How can a binder grip a surface that mixes oily aromatic rings with acidic side chains that are costly to strip of water? That is the problem posed by this site on a phage tail fiber assembly protein from Enterobacterales, and the binder here is a nanobody.

Target sequence: MSYFYSKATGGFYLESMKNEYEEWPADVVLVSDSDYEQLFSGQDKGEIITADANGYPILSDQPEPTHDELIAEAEAKRSELMLEATQTIATLQDALDLEMATDDEKSQLVEWKKYRVLVSRIDTADAPGISWPEYPG

Starting nanobody: EVQLVESGGGLVQPGGSLTLSCAASGFYFGAATMAWYRQAPGKKRELVAGIFISGRTNYMDSVKGRFTISRDNAKNSVYLQMNSLRAEDTAVYYCAARLLERPTYIYWGQGTLVTVSS

Every structure and effect on binding below is a computational best guess, and none has been measured. Residues are numbered sequentially along each chain, not by an antibody scheme. Each mutant is made from, and compared with, the current lead, the best nanobody so far.

Q: The starting design has no reliably modelled pose, so the contacts of its CDR2 residue Arg56 are unknown. What does R56S do?

A: It is predicted to be beneficial and gives a new lead. Ser56 hydrogen bonds to target Glu37, which suggests that a short hydroxyl side chain fits here better than a long cation, despite the nearby acid.

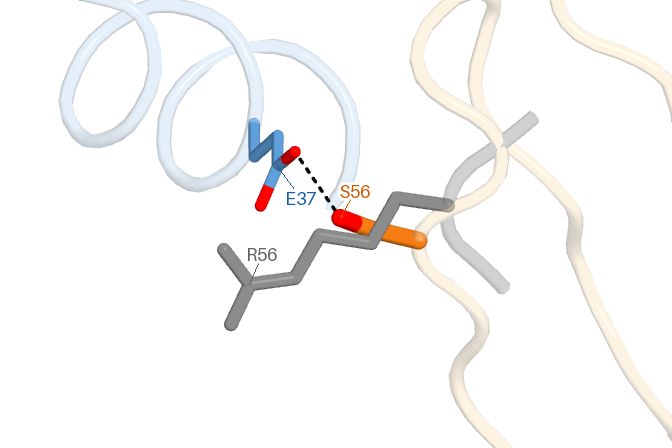
R56S beside target Glu37, with the old side chain gray, the new one orange and target residues blue. Each close-up shows one of several predicted models, with close polar atoms joined by dashes; only those that persist from model to model count as bonds in the text.

Q: Binder Ser54 hydrogen bonds to target Glu37, while Glu101 in CDR3 grazes target Gly11 and Phe12. How do S54R and E101T fare together?

A: They are predicted to be damaging, so the lead stays. The mutant cannot be placed with confidence, and neither substitution can be blamed alone.

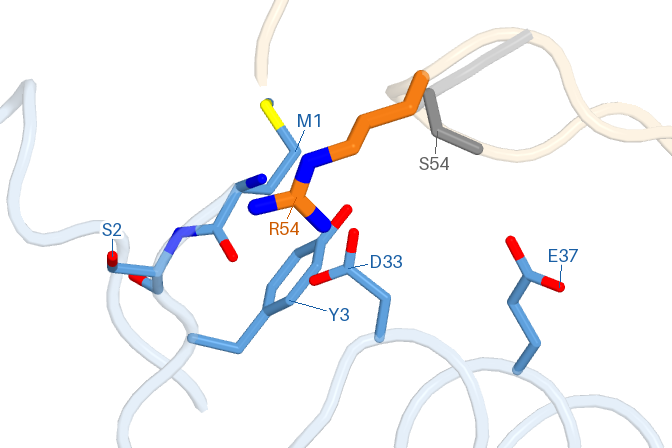
S54R overlaid on the lead's pose, with target Met1, Ser2, Tyr3, Asp33 and Glu37.

Q: Tyr28 in CDR1 rests on target Met17. Leu100 in CDR3 nestles among target Tyr3, Phe12, Leu14, Tyr36 and Phe40, its backbone hydrogen bonded to that of Phe12. What about Y28F with L100Y?

A: The pair is predicted to destabilize the complex severely and is dropped. No dependable pose remains. Tyrosine may overfill the leucine's pocket, though Y28F could contribute.

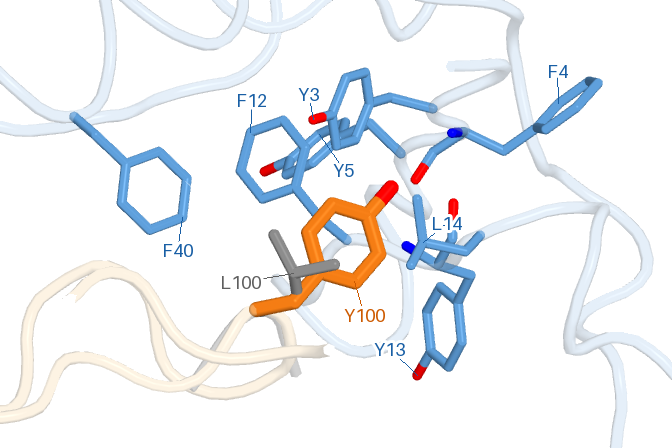
L100Y overlaid on the lead's pose, with target Tyr3, Phe12, Leu14 and Phe40.

Q: What happens in that same pocket with L100H alone?

A: It is predicted to be deleterious, and Leu100 stays. The binding geometry becomes uncertain. Histidine, like tyrosine, brings a flat ring with polar atoms, probably a poor match for this hydrophobic hollow.

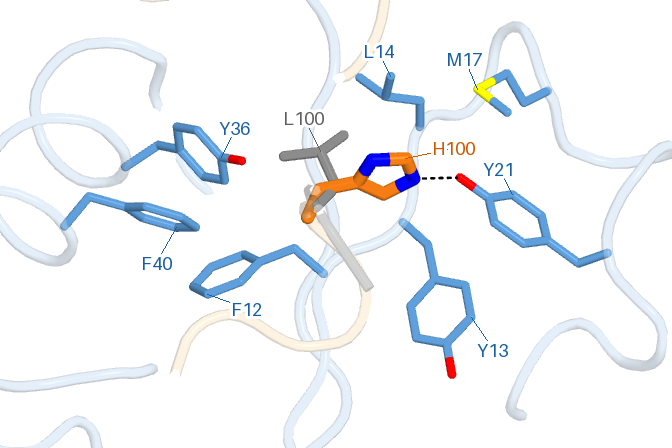
L100H among target Phe12, Leu14, Tyr36 and Phe40.

Q: Y28T and S54G replace the binder's ring on target Met17 and one of its hydroxyls bonded to target Glu37. What follows?

A: The combination is predicted to be neutral, leaving the lead unchanged. Thr28 still meets Met17, while Gly54 only brushes target Tyr3. Both the ring and that hydrogen bond appear dispensable.

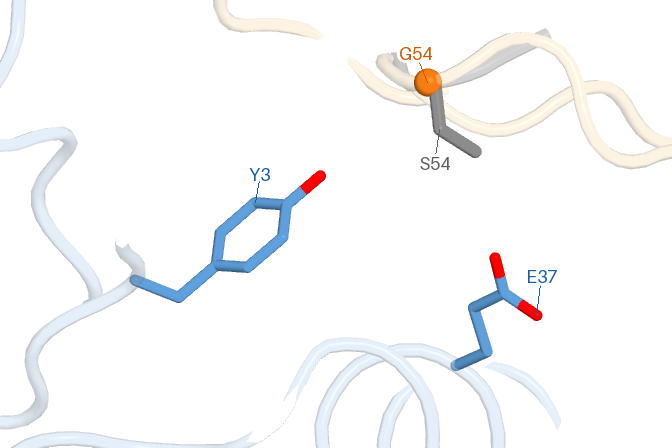
S54G with target Tyr3 and Glu37.

Q: Thr33 in CDR1 hydrogen bonds to target Tyr36, as binder Ser54 does to target Glu37. How does T33I with S54G compare?

A: This mutant is predicted to stabilize the complex, and both substitutions are kept. Ile33 lies against target Tyr36 and Phe40, and Gly54 skims target Tyr3. Binder Ile53 gains a backbone hydrogen bond to Tyr36, while binder Arg98 loses its packing against target Gln43. Since the earlier mutant containing S54G is neutral, covering the two rings is the likelier benefit, though T33I is not tested alone.

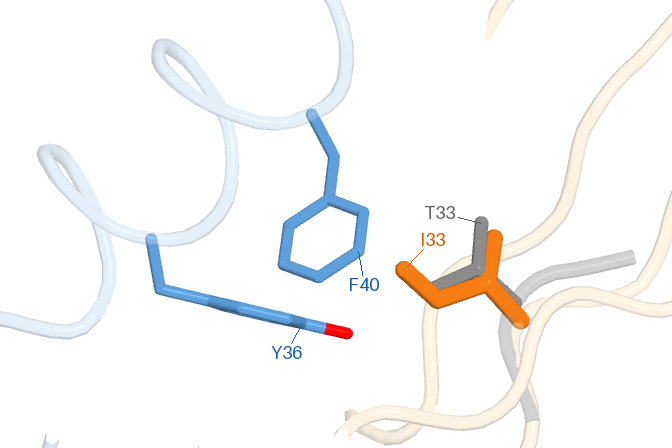
T33I with target Tyr36 and Phe40.

Q: With binder Ile33 now against those two rings, what does I33A do?

A: It is predicted to be strongly deleterious, so Ile33 remains. No convincing pose emerges, presumably because a lone methyl group cannot span both rings.

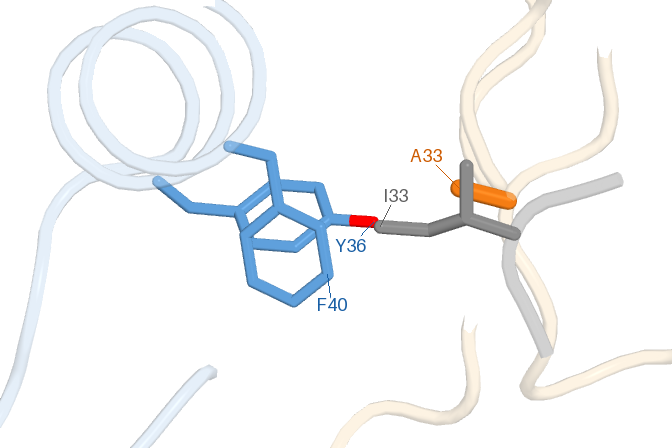
I33A with target Tyr36 and Phe40.

Q: Thr104 in CDR3 makes only glancing contact with target Gln43. What is the effect of T104A?

A: It is predicted to be advantageous and joins the lead. Ala104 touches Gln43 just as lightly, so the contacts do not explain the gain.

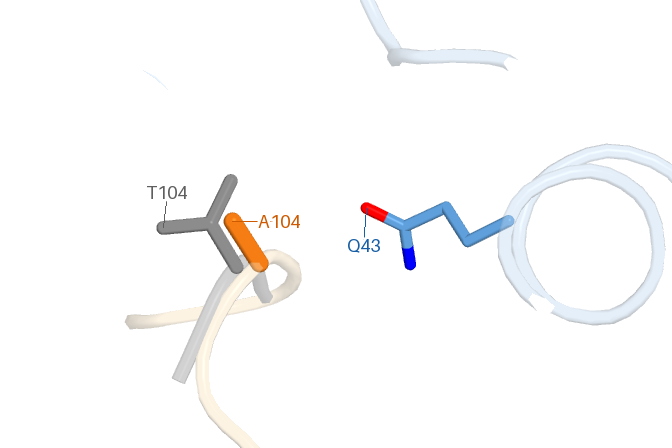
T104A beside target Gln43.

Q: Binder Ala31 touches target Met17. Binder Glu101 leans on target Tyr13 and shares a backbone hydrogen bond with target Phe12. What comes of A31V plus E101D?

A: Together they are predicted to be beneficial, and both carry forward. Val31 stays on Met17 and Asp101 on Tyr13, without the backbone bond. Valine may cover the methionine more fully, but the two effects cannot be separated.

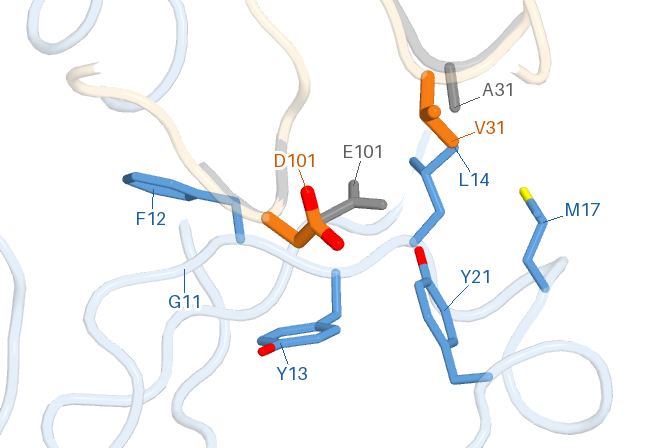
E101D and A31V with target Phe12, Tyr13, Met17 and their neighbors.

Q: In CDR2, Phe52 lies against target Tyr36 and Glu37, while Ile53 contacts target Met1 and makes its backbone bond to Tyr36. What about F52K with I53W?

A: They are predicted to be highly damaging and are not kept. The nanobody has no credible placement. Lysine may sacrifice aromatic packing, tryptophan may be too bulky, or both.

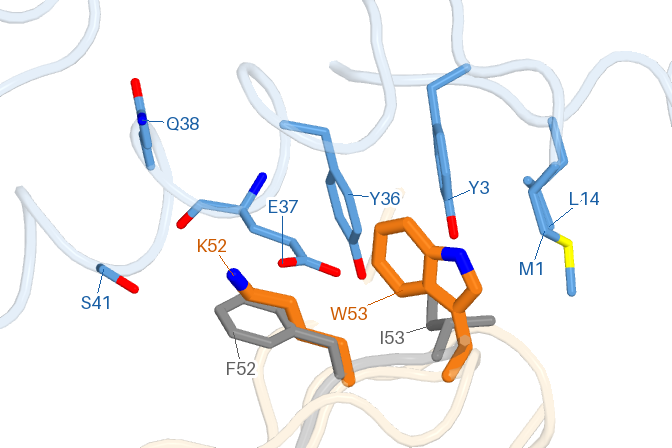
I53W and F52K overlaid on the lead's pose, with target Met1, Tyr3, Tyr36 and Glu37.

Q: In the current lead, Arg98 lies along target Phe40 and Gln43 and forms a salt bridge with target Asp44. How does R98K fare alongside Y28I, which alters a contact with target Met17?

A: The mutant is predicted to destabilize the complex greatly, and the lead stands. Ile28 still meets Met17 and Lys98 keeps the salt bridge, but the arginine's packing disappears, as does a hydrogen bond from binder Tyr37 to Asp44. Those losses may explain the result.

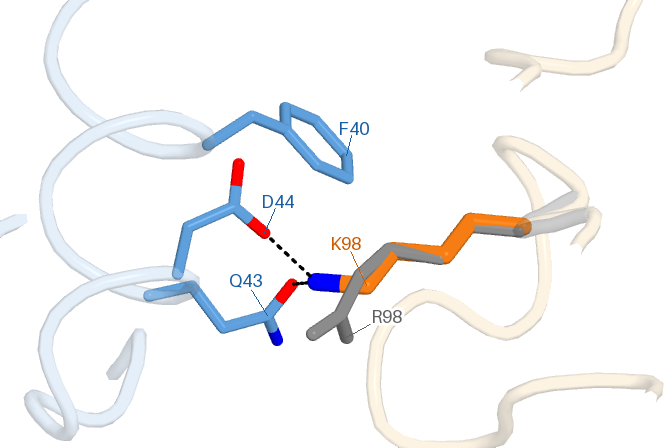
R98K with target Phe40, Gln43 and Asp44, the lead overlaid on the mutant's pose.

Q: And R98K alone, starting from the same arginine contacts?

A: This too is predicted to be strongly deleterious, so Arg98 stays. Lys98 keeps target Phe40 and Asp44 and hydrogen bonds to target Gln43. Binder Phe52 gains contact with Phe40, but binder Ile53 loses its backbone bond to target Tyr36. Charge alone seems insufficient, and arginine's broad, flat tip may help keep the surrounding contacts aligned.

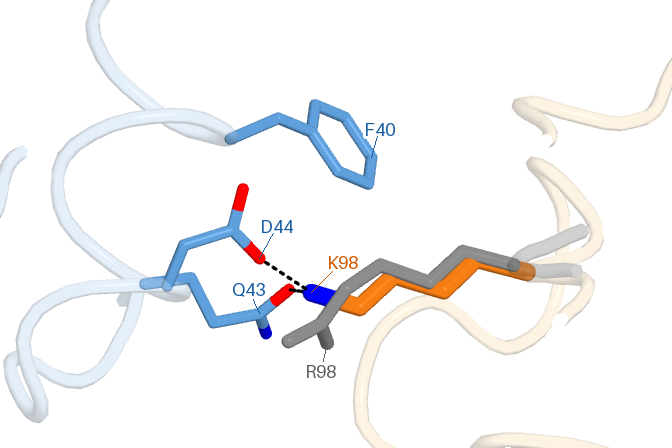
R98K with target Phe40, Gln43 and Asp44.

Q: Binder Asn58 just reaches target Ser41, and binder Asp101 rests on target Tyr13. What do N58P and D101N do?

A: They are predicted to be very damaging and are discarded. The nanobody shifts: Pro58 makes no consistent contact, and Asn101 merely skims target Gly11 and Phe12. Binder Ile53 loses its bond to target Tyr36, and binder Arg98 its packing against target Gln43. Proline may distort the backbone, or the lost charge may matter.

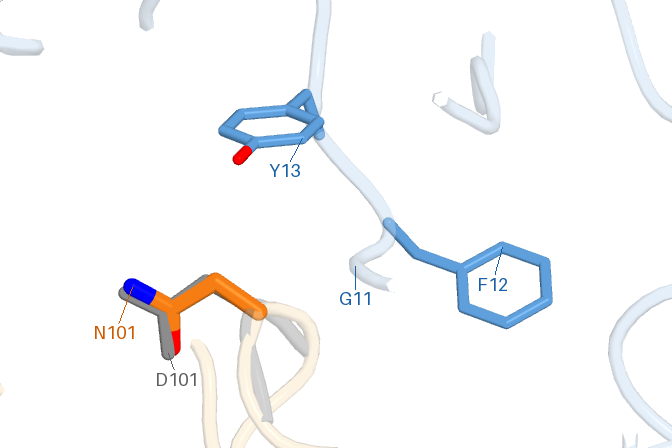
D101N with target Gly11, Phe12 and Tyr13.

Q: Binder Ile33 covers target Tyr36 and Phe40, and binder Ile53 engages target Met1 and Tyr36. How does I33F with I53Y compare?

A: The pair is predicted to destabilize the complex sharply, and both isoleucines stay. No trustworthy pose results, perhaps because one or both new rings crowd the interface.

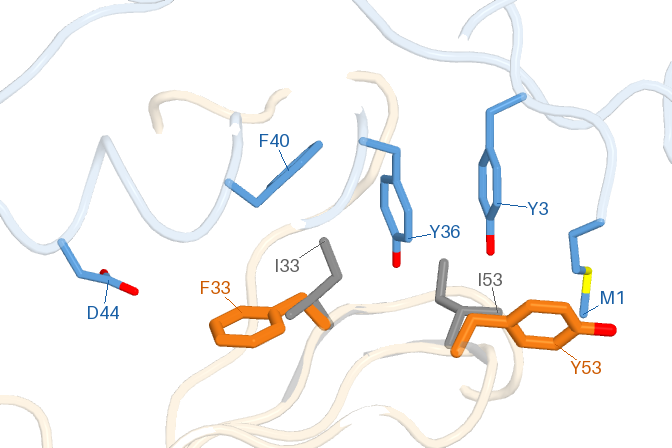
I53Y and I33F overlaid on the lead's pose, with target Met1, Tyr3, Tyr36, Phe40 and Asp44.

Q: Pro103 in CDR3 tucks against target Gly10, Phe12 and Phe40, with a backbone hydrogen bond to target Gln43. What does P103Y do?

A: It is predicted to be severely deleterious, and Pro103 is retained. The mutant's position is unresolved. Tyrosine probably outgrows the space and removes proline's restraint on the loop.

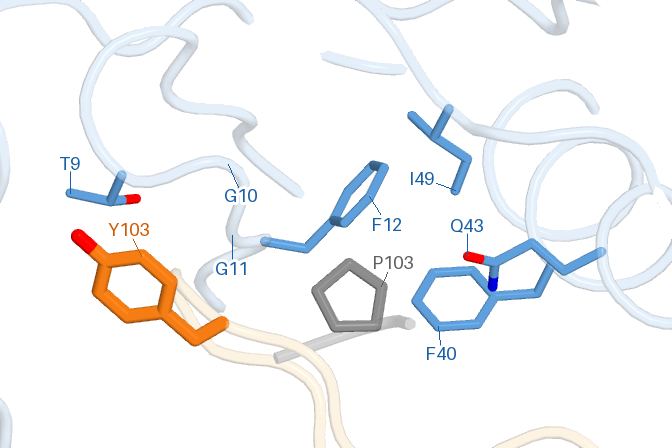
P103Y overlaid on the lead's pose, with target Gly10, Phe12, Phe40, Gln43 and Ile49.

The best design, predicted to be far better than the start, carries A31V, T33I, S54G, R56S, E101D and T104A: EVQLVESGGGLVQPGGSLTLSCAASGFYFGVAIMAWYRQAPGKKRELVAGIFIGGSTNYMDSVKGRFTISRDNAKNSVYLQMNSLRAEDTAVYYCAARLLDRPAYIYWGQGTLVTVSS

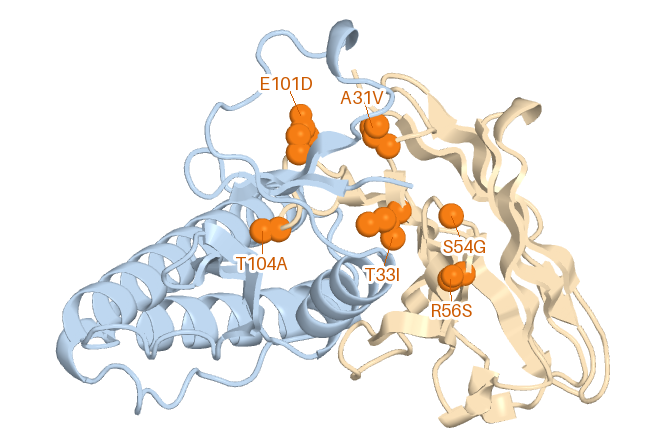
The final complex, with the target pale blue, the binder pale orange and side chains that differ from the start as orange spheres.

Against this target, the predictions favor compact hydrophobic side chains, the binder's Ile33, Leu100 and Pro103, on the aromatic patch of target Phe12, Tyr36 and Phe40. Binder Phe52 and Ile53 extend that packing, while binder Tyr28 and Val31 cover target Met17. The target's acids are met by polar partners: binder Ser56 for Glu37, and binder Arg98 and Tyr37 for Asp44, with framework Leu47 packed alongside.

The predictions disfavor alanine at binder position 33, arginine at 56, lysine at 98, histidine at 100 and tyrosine at 103. Paired substitutions also caution against large aromatic rings at 33, 53 and 100. A close fit appears to matter more here than added bulk or matching charge alone.